# Substitutions in a minibinder against a Methanobrevibacter protein

Target sequence: MVKGSIIPSTPTVTRNISVSVTDGTTGIGSVDVVLEDADENQYTGKTGSAGGCTISNVPEGSYSVMASKTGYTVFTGNITVSEENTTLTITLTAE

Starting binder sequence: MSAADRALKESMKAQVKNIEKRIKKLKKKIGGVSEDVKDDVKTATSLLKKLKKLIKKATTNETLVEAWRILRKLKKLVKKVEKAIKAQ

Backbone model:
Amino acid sequence: MVKGSIIPSTPTVTRNISVSVTDGTTGIGSVDVVLEDADENQYTGKTGSAGGCTISNVPEGSYSVMASKTGYTVFTGNITVSEENTTLTITLTAE
Amino acid sequence: MSAADRALKESMKAQVKNIEKRIKKLKKKIGGVSEDVKDDVKTATSLLKKLKKLIKKATTNETLVEAWRILRKLKKLVKKVEKAIKAQ
Repeated sequence: MVKGSIIPSTPTVTRNISVSVTDGTTGIGSVDVVLEDADENQYTGKTGSAGGCTISNVPEGSYSVMASKTGYTVFTGNITVSEENTTLTITLTAE
Repeated sequence: MSAADRALKESMKAQVKNIEKRIKKLKKKIGGVSEDVKDDVKTATSLLKKLKKLIKKATTNETLVEAWRILRKLKKLVKKVEKAIKAQ
């Protein structure tokens, strides 16, 4: 007899988000980038020296976006993650 | 500070108020939870105290960014504890 099974929930579709942060021209390293959904689940990345990072395994849906590094005005925005929307491009302005 | 930085500061104040209420509720529910969960609540309480001090003094971008980093850590920790208590 098979032990009772758990009915699995609908699989969550996830995407990998390519993030690019620049000052308008040059990539900015060590920028903390945070996507947060309405349930306060956070998906984060930190840019490398060229201004890029990948935030992995982000469920499809709507997120607030925040990006910050000391010396730069904080960035806020929104993204809806989907098959056709997996790139996040951010420009930071120096203080 | 920029207007965007000042808006973040005000948003963080509101989030701190919400988190403080949540921590108070969690402290009432930690009877019988694992030692790891109790330790997480103590850490969250300590982070909240540090965060409140930083936000009060946040007159520069540098201090604001430091406060924001602590708020992120605190939100993650409180959510972890809430999930742990709900699962028990």

The target was a carboxypeptidase regulatory-like domain-containing protein from Methanobrevibacter, possibly a single domain of it. The 88-residue binder faced it with helices 1 and 3. The site comprised a strand surface bearing target V34, M66 and S68, an acidic stretch including D32, E36, D39 and E40, and the loop from K69 to V74, with E95 nearby. All structures and binding effects described here were computed, and none were measured.

Each round altered the reference, meaning the best design up to that point. Substitutions always refer to the binder.

## The acidic stretch and the strand surface

Round 1 tested R22Q in helix 1, where the arginine formed a salt bridge with target E40. The predicted binding outcome, relative to the starting design, was a large loss. The variant could not be placed reliably on the target. Glutamine is shorter and uncharged, so losing the ion pair may have contributed.

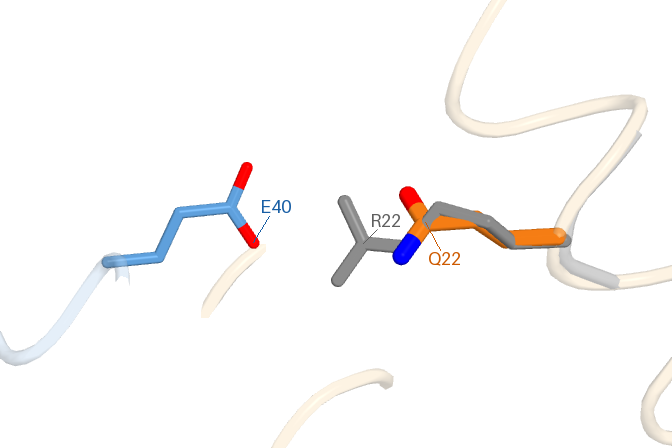
R22Q beside target E40, with the variant overlaid on the reference pose, the old side chain gray, the new one orange and target residues blue. In every panel, a dashed line is a polar contact in that particular model; only those that persist from model to model count as bonds in the text.

Round 2 combined V65N+K83M in helix 3. V65 grazed target S68, K69 and T70, while K83 only brushed target N41. Predicted affinity was essentially unchanged, and the reference stood. N65 hydrogen-bonded to S68, and M83 made no lasting contact. The new bond may have done little more than repay the cost of removing water from its polar partners.

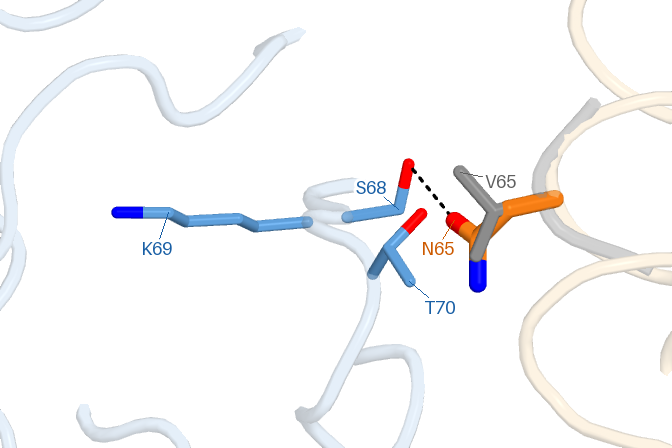
V65N with target S68, K69 and T70.

Round 3 introduced R72L+I85L, also in helix 3. R72 lay against target V34 and shared a backbone hydrogen bond with Q42, whereas I85 had no stable contact. The model expected greatly improved binding, and this variant became the reference. L72 kept both interactions, L85 stayed off the target, and binder K83 gained a hydrogen bond to target N41. Leucine plausibly suited the nonpolar V34 better than a charged arginine did, although the two substitutions were not tested separately.

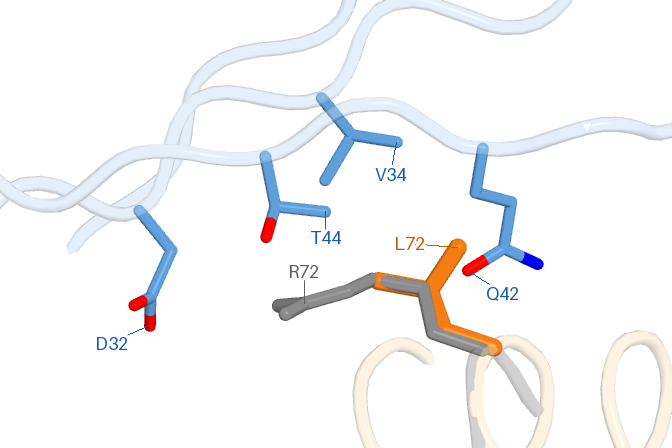
R72L with target D32, V34, Q42 and T44.

Round 4 applied L72E+K75H. L72 contacted target V34 and Q42, and K75 formed a salt bridge with E36 while resting against E40. The pair was likely a major setback for binding and was discarded. No dependable pose emerged. Glutamate put a negative charge against a nonpolar patch on an acidic face, and the mostly neutral histidine would poorly replace lysine's ion pair. Either could have been responsible.

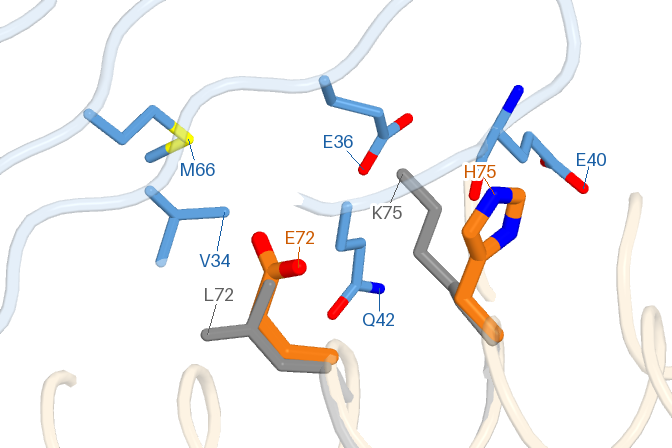
L72E+K75H, overlaid on the reference pose, with target V34, E36, E40, Q42 and M66.

## Helix 1 and the flanks of helix 3

Round 5 examined D5W+V65W. D5, in helix 1, hydrogen-bonded to the backbone of target V74 but sat near the like-charged E95; V65 lightly touched the S68–T70 segment. Modelled binding deteriorated sharply, and neither substitution was kept. W5 packed against T73 and V74, while W65 lay against D32, M66 and S68 and hydrogen-bonded to D32. Binder N61, however, exchanged its bonds to the target G71 and Y72 backbone for one to E95. The bulky rings may have added contact at the expense of a good fit along the loop.

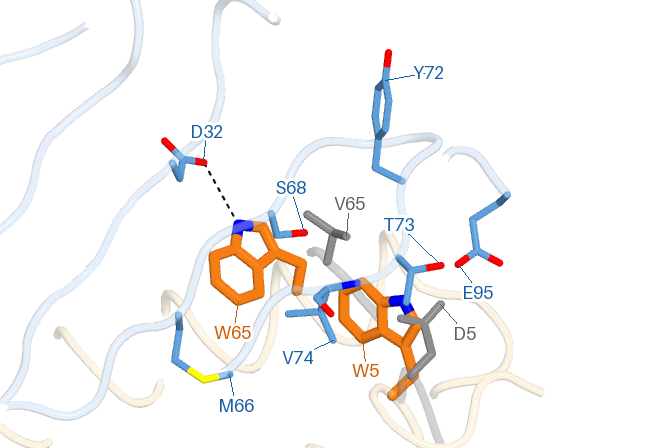
D5W+V65W with target D32, M66, S68, Y72, T73, V74 and E95.

Round 6 tested R22G+K79I. R22 paired with target E40, and K79 hydrogen-bonded to the backbone of D39. The computed outcome was a large loss of binding, with no reliable placement of the binder, so the reference stayed. Both substitutions removed positive charge facing the acidic stretch, and glycine could also have loosened helix 1. Their shares of the loss were unresolved.

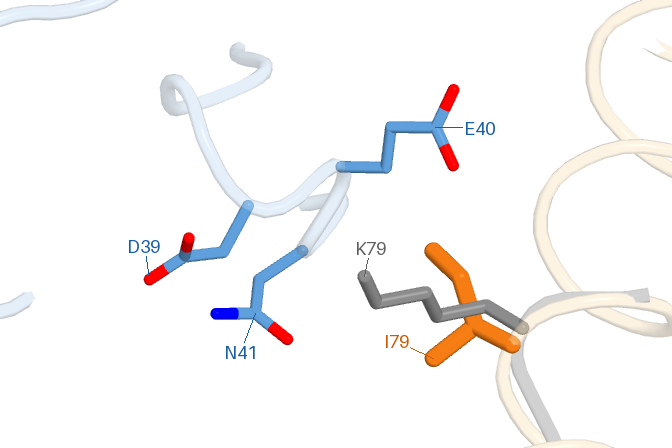
K79I, with the variant overlaid on the reference pose, near target D39, E40 and N41.

Round 7 made K76P, at a helix 3 position in marginal contact with target Q42. Predicted affinity turned out about the same, and the proline was not adopted. P76 remained marginal. Binder K79 replaced K83 as the hydrogen-bond partner of target N41, and L72 lost its backbone bond to Q42. The lysine apparently contributed little, though proline usually disrupts helices and this tolerance merits caution.

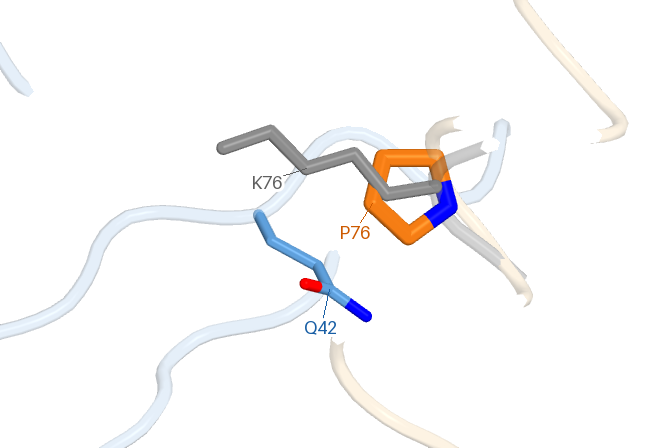
K76P with target Q42.

Round 8 combined D5E+K83P. D5 bonded to the target V74 backbone, and K83 to target N41. Given this pair, the model expected diminished binding, and the reference was retained. E5 lay against T73 without the backbone bond and was still near E95, while P83 had no persistent contact. Binder N61 traded its bond to target G71 for one to V74, and binder E62 and W68 lost packing against T70 and D32, respectively. The longer acid may have unsettled the loop contacts, but an effect of the proline could not be excluded.

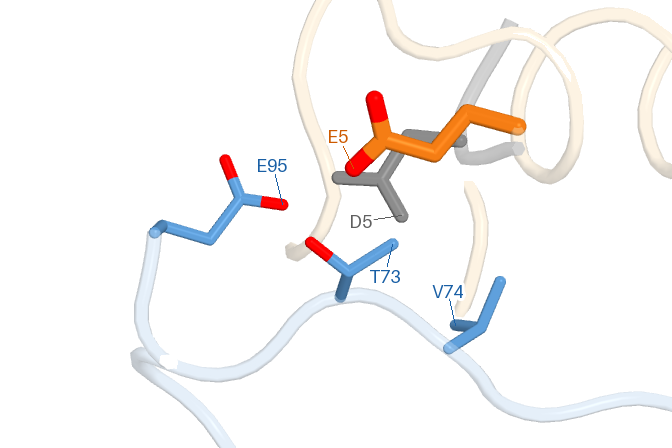
D5E with target T73, V74 and E95.

Round 9 introduced A4E+D5P. A4 skimmed target T73 and V74, next to the backbone bond made by D5. The change was likely a setback for binding and was dropped. The binder shifted, leaving E4 just touching target T76 and P5 against T73. Binder N61, E62 and W68 lost the same contacts as in round 8. Proline cannot reproduce the aspartate's hydrogen bond, and its loss, common to every replacement of D5, may have let the interface slide.

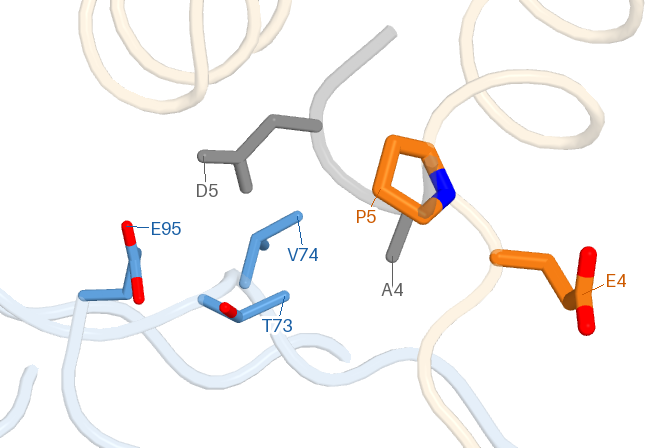
A4E+D5P with target T73, V74 and E95.

Round 10 tested L8S, where the leucine packed against target M66 and V74. Predicted binding remained comparable, and L8 was kept. S8 scarcely reached V74. Binder D5 gained packing against target T73, while the contacts of W68 with D32 and of K83 with N41 lapsed. Although leucine matched its nonpolar neighbours, that packing seemed dispensable.

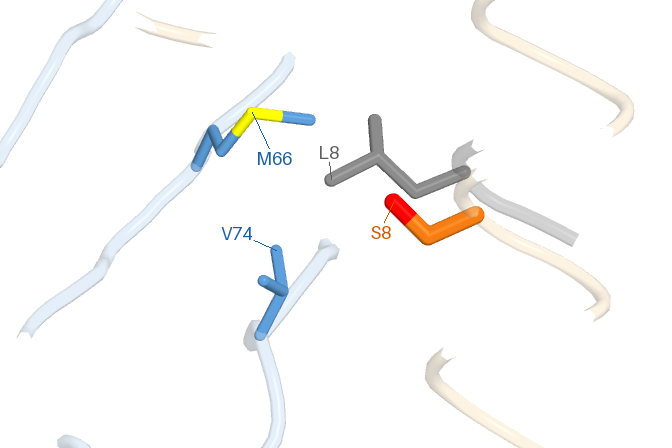
L8S with target M66 and V74.

## The N terminus and the early turns of helix 3

Round 11 made S2D in the binder's N-terminal loop, where serine rested against target T73. The predicted binding outcome was a loss, so serine stayed. D2 preserved the packing and added a hydrogen bond to T73, so the contacts did not account for the result. Extra negative charge near an acidic target was one possible cost.

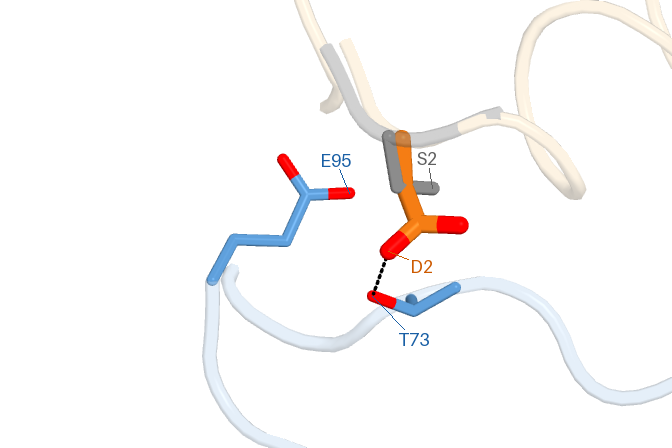
S2D with target T73 and E95.

Round 12 combined S2F+N61T. S2 contacted target T73, while N61 hydrogen-bonded to the backbone of G71 and Y72 and lay against E95. Computed affinity was much lower, and the pair was rejected. F2 still packed against T73, but T61 bonded to E95 in place of the loop backbone. Binder D5 also lost its bond to target V74, and the packing of E62 and W68 thinned. Threonine probably could not reproduce the geometry of asparagine's amide, although phenylalanine may have shared the blame.

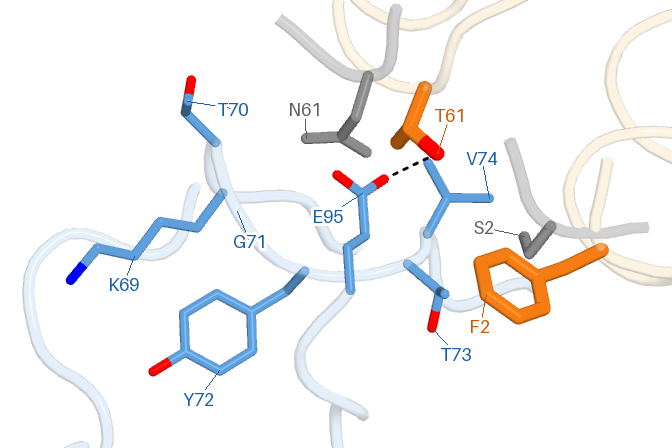
S2F+N61T with target K69 through V74 and E95.

Round 13 applied R69Y+K76S. R69 formed a salt bridge with target D32, and K76 lay at the edge of Q42. The model expected greatly diminished binding, and the reference stood. Y69 hydrogen-bonded to D32 and packed against it, while S76 remained peripheral. Because position 76 had tolerated proline, the likelier cause was the exchange of an ion pair for a neutral contact.

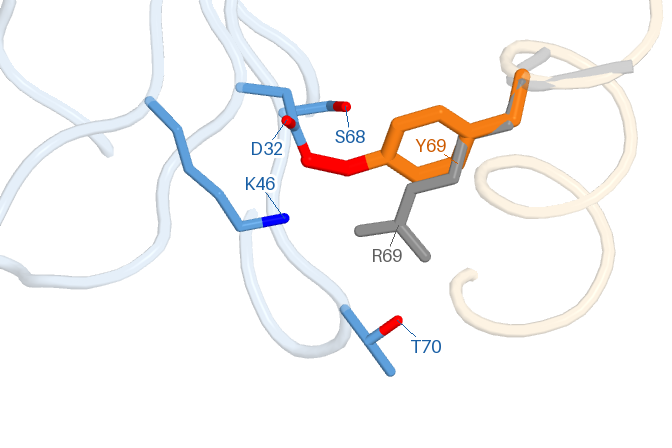
R69Y with target D32, K46, S68 and T70.

Round 14 tested M1Q, at a terminal residue that only brushed target E95. This was likely a setback for binding and was not carried forward. Q1 made no stable contact. So small a change at the interface left the result unexplained.

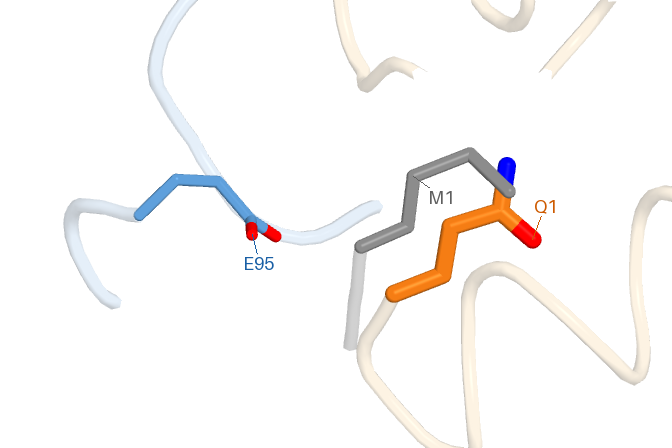
M1Q with target E95.

Round 15 introduced N61Y+V65H. N61 bonded to the target G71 and Y72 backbone, and V65 lay loosely over S68–T70. Modelled binding deteriorated, leaving the reference in place. Y61 packed against G71 and E95 without the backbone bonds, while H65 both packed against S68 and hydrogen-bonded to it. These additions apparently did not compensate for the asparagine's hold on the loop, though neither substitution was isolated.

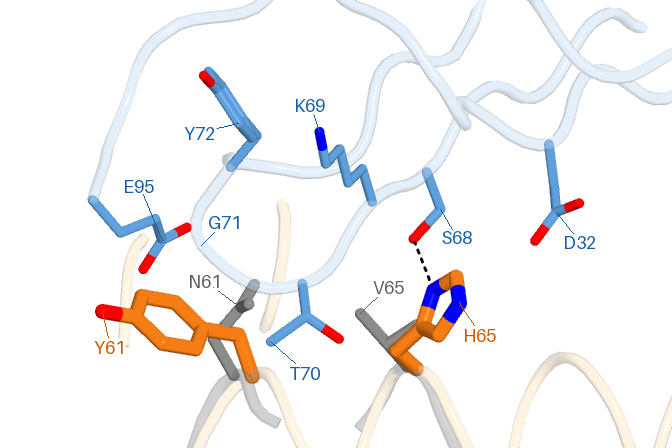
N61Y+V65H with target D32, S68 through Y72, and E95.

Round 16 combined A4G+R22K in helix 1. A4 lightly touched target T73 and V74, and R22 paired with E40. The predicted outcome was a large loss of binding, and both were discarded. K22 kept the salt bridge, G4 grazed T73, and binder K83 lost its bond to target N41. These modest differences did not explain the size of the loss. Arginine's broader charged group may have mattered, or glycine may have destabilized the helix.

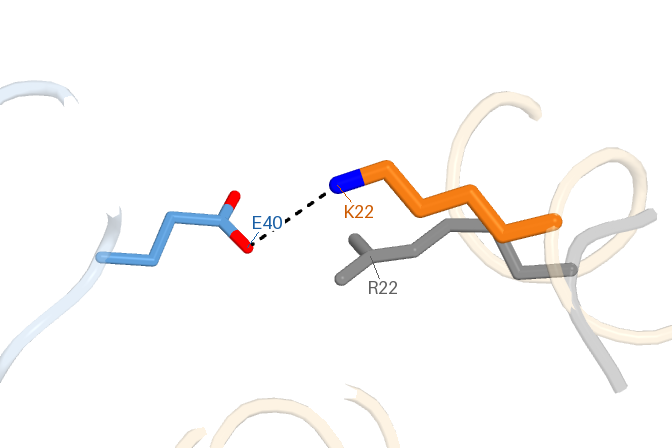
R22K with target E40.

Round 17 tested M1L+N61E. M1 was in slight contact with target E95, and N61 lay against that residue while bonding to the loop backbone. Predicted affinity turned out much lower, so the reference was unchanged. L1 had no lasting contact, and E61 lost the backbone bonds while bringing its negative charge close to E95. Binder E62 and W68 again lost packing. Repulsion plausibly compounded the missing bonds, although replacing M1 alone had also been unfavorable.

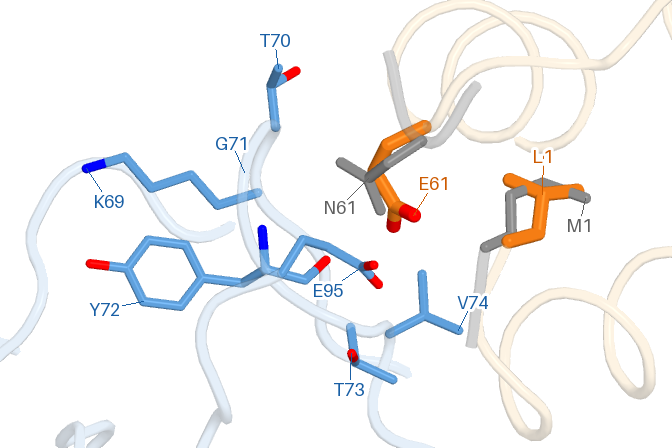
M1L+N61E with target K69 through V74 and E95.

Round 18 made V65I, where valine fell just short of firm contact with target S68, K69 and T70. The model expected improved binding, and the variant became the reference. I65 packed against S68 and K69, and binder L72 gained packing against target Q42. One extra methylene group probably filled a small gap without disturbing the neighbouring loop contacts.

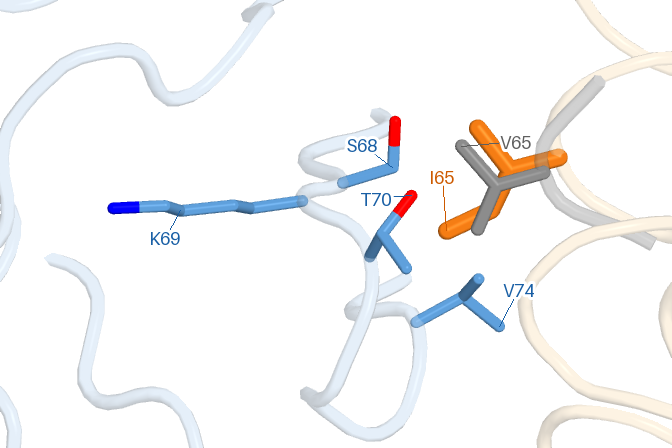
V65I with target S68, K69, T70 and V74.

## The final interface

The best design carried V65I+R72L+I85L. It had a confidently modelled interface and far better predicted binding than the starting design.

Final binder sequence: MSAADRALKESMKAQVKNIEKRIKKLKKKIGGVSEDVKDDVKTATSLLKKLKKLIKKATTNETLIEAWRILLKLKKLVKKVEKALKAQ

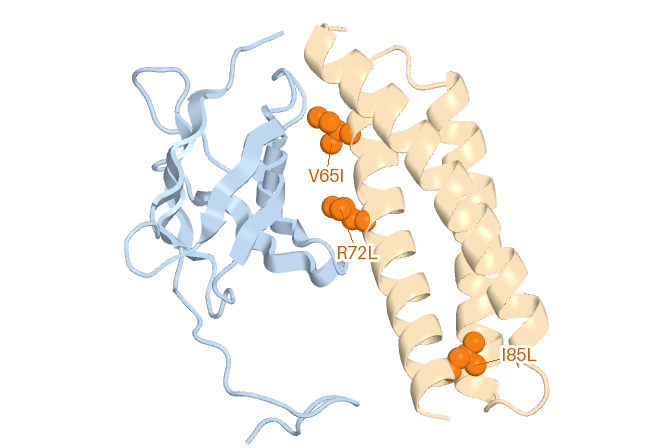
The final complex, with the target pale blue, the binder pale orange and side chains that differ from the start as orange spheres.

The predictions favored a nonpolar centre on helix 3, with binder I65 against target S68 and K69, and L72 against V34 and Q42. Between them, W68 covered target D32, V34, M66 and S68, though it was never varied. A modest aliphatic enlargement suited position 65, whereas asparagine brought no evident benefit and aromatic rings appeared only in poorer variants.

Around this centre, the predictions favored positive side chains facing the target's acids: binder R22 at E40, R69 at D32, K75 at E36 and K79 at the D39 backbone. Along the target loop, they favored short polar residues that bond to the backbone, namely binder N61 at G71 and Y72, and D5 at V74. Most of this evidence came from paired substitutions, and only R22 among these residues was changed alone. Binder positions 8, 76 and 83 appeared more tolerant.

The changes to avoid, on these predictions, were removing the basic residues that paired with the target's acids, adding negative charge at binder positions 2, 61 or 72, replacing M1, and trading hydrogen bonds to the loop backbone for bulkier packing.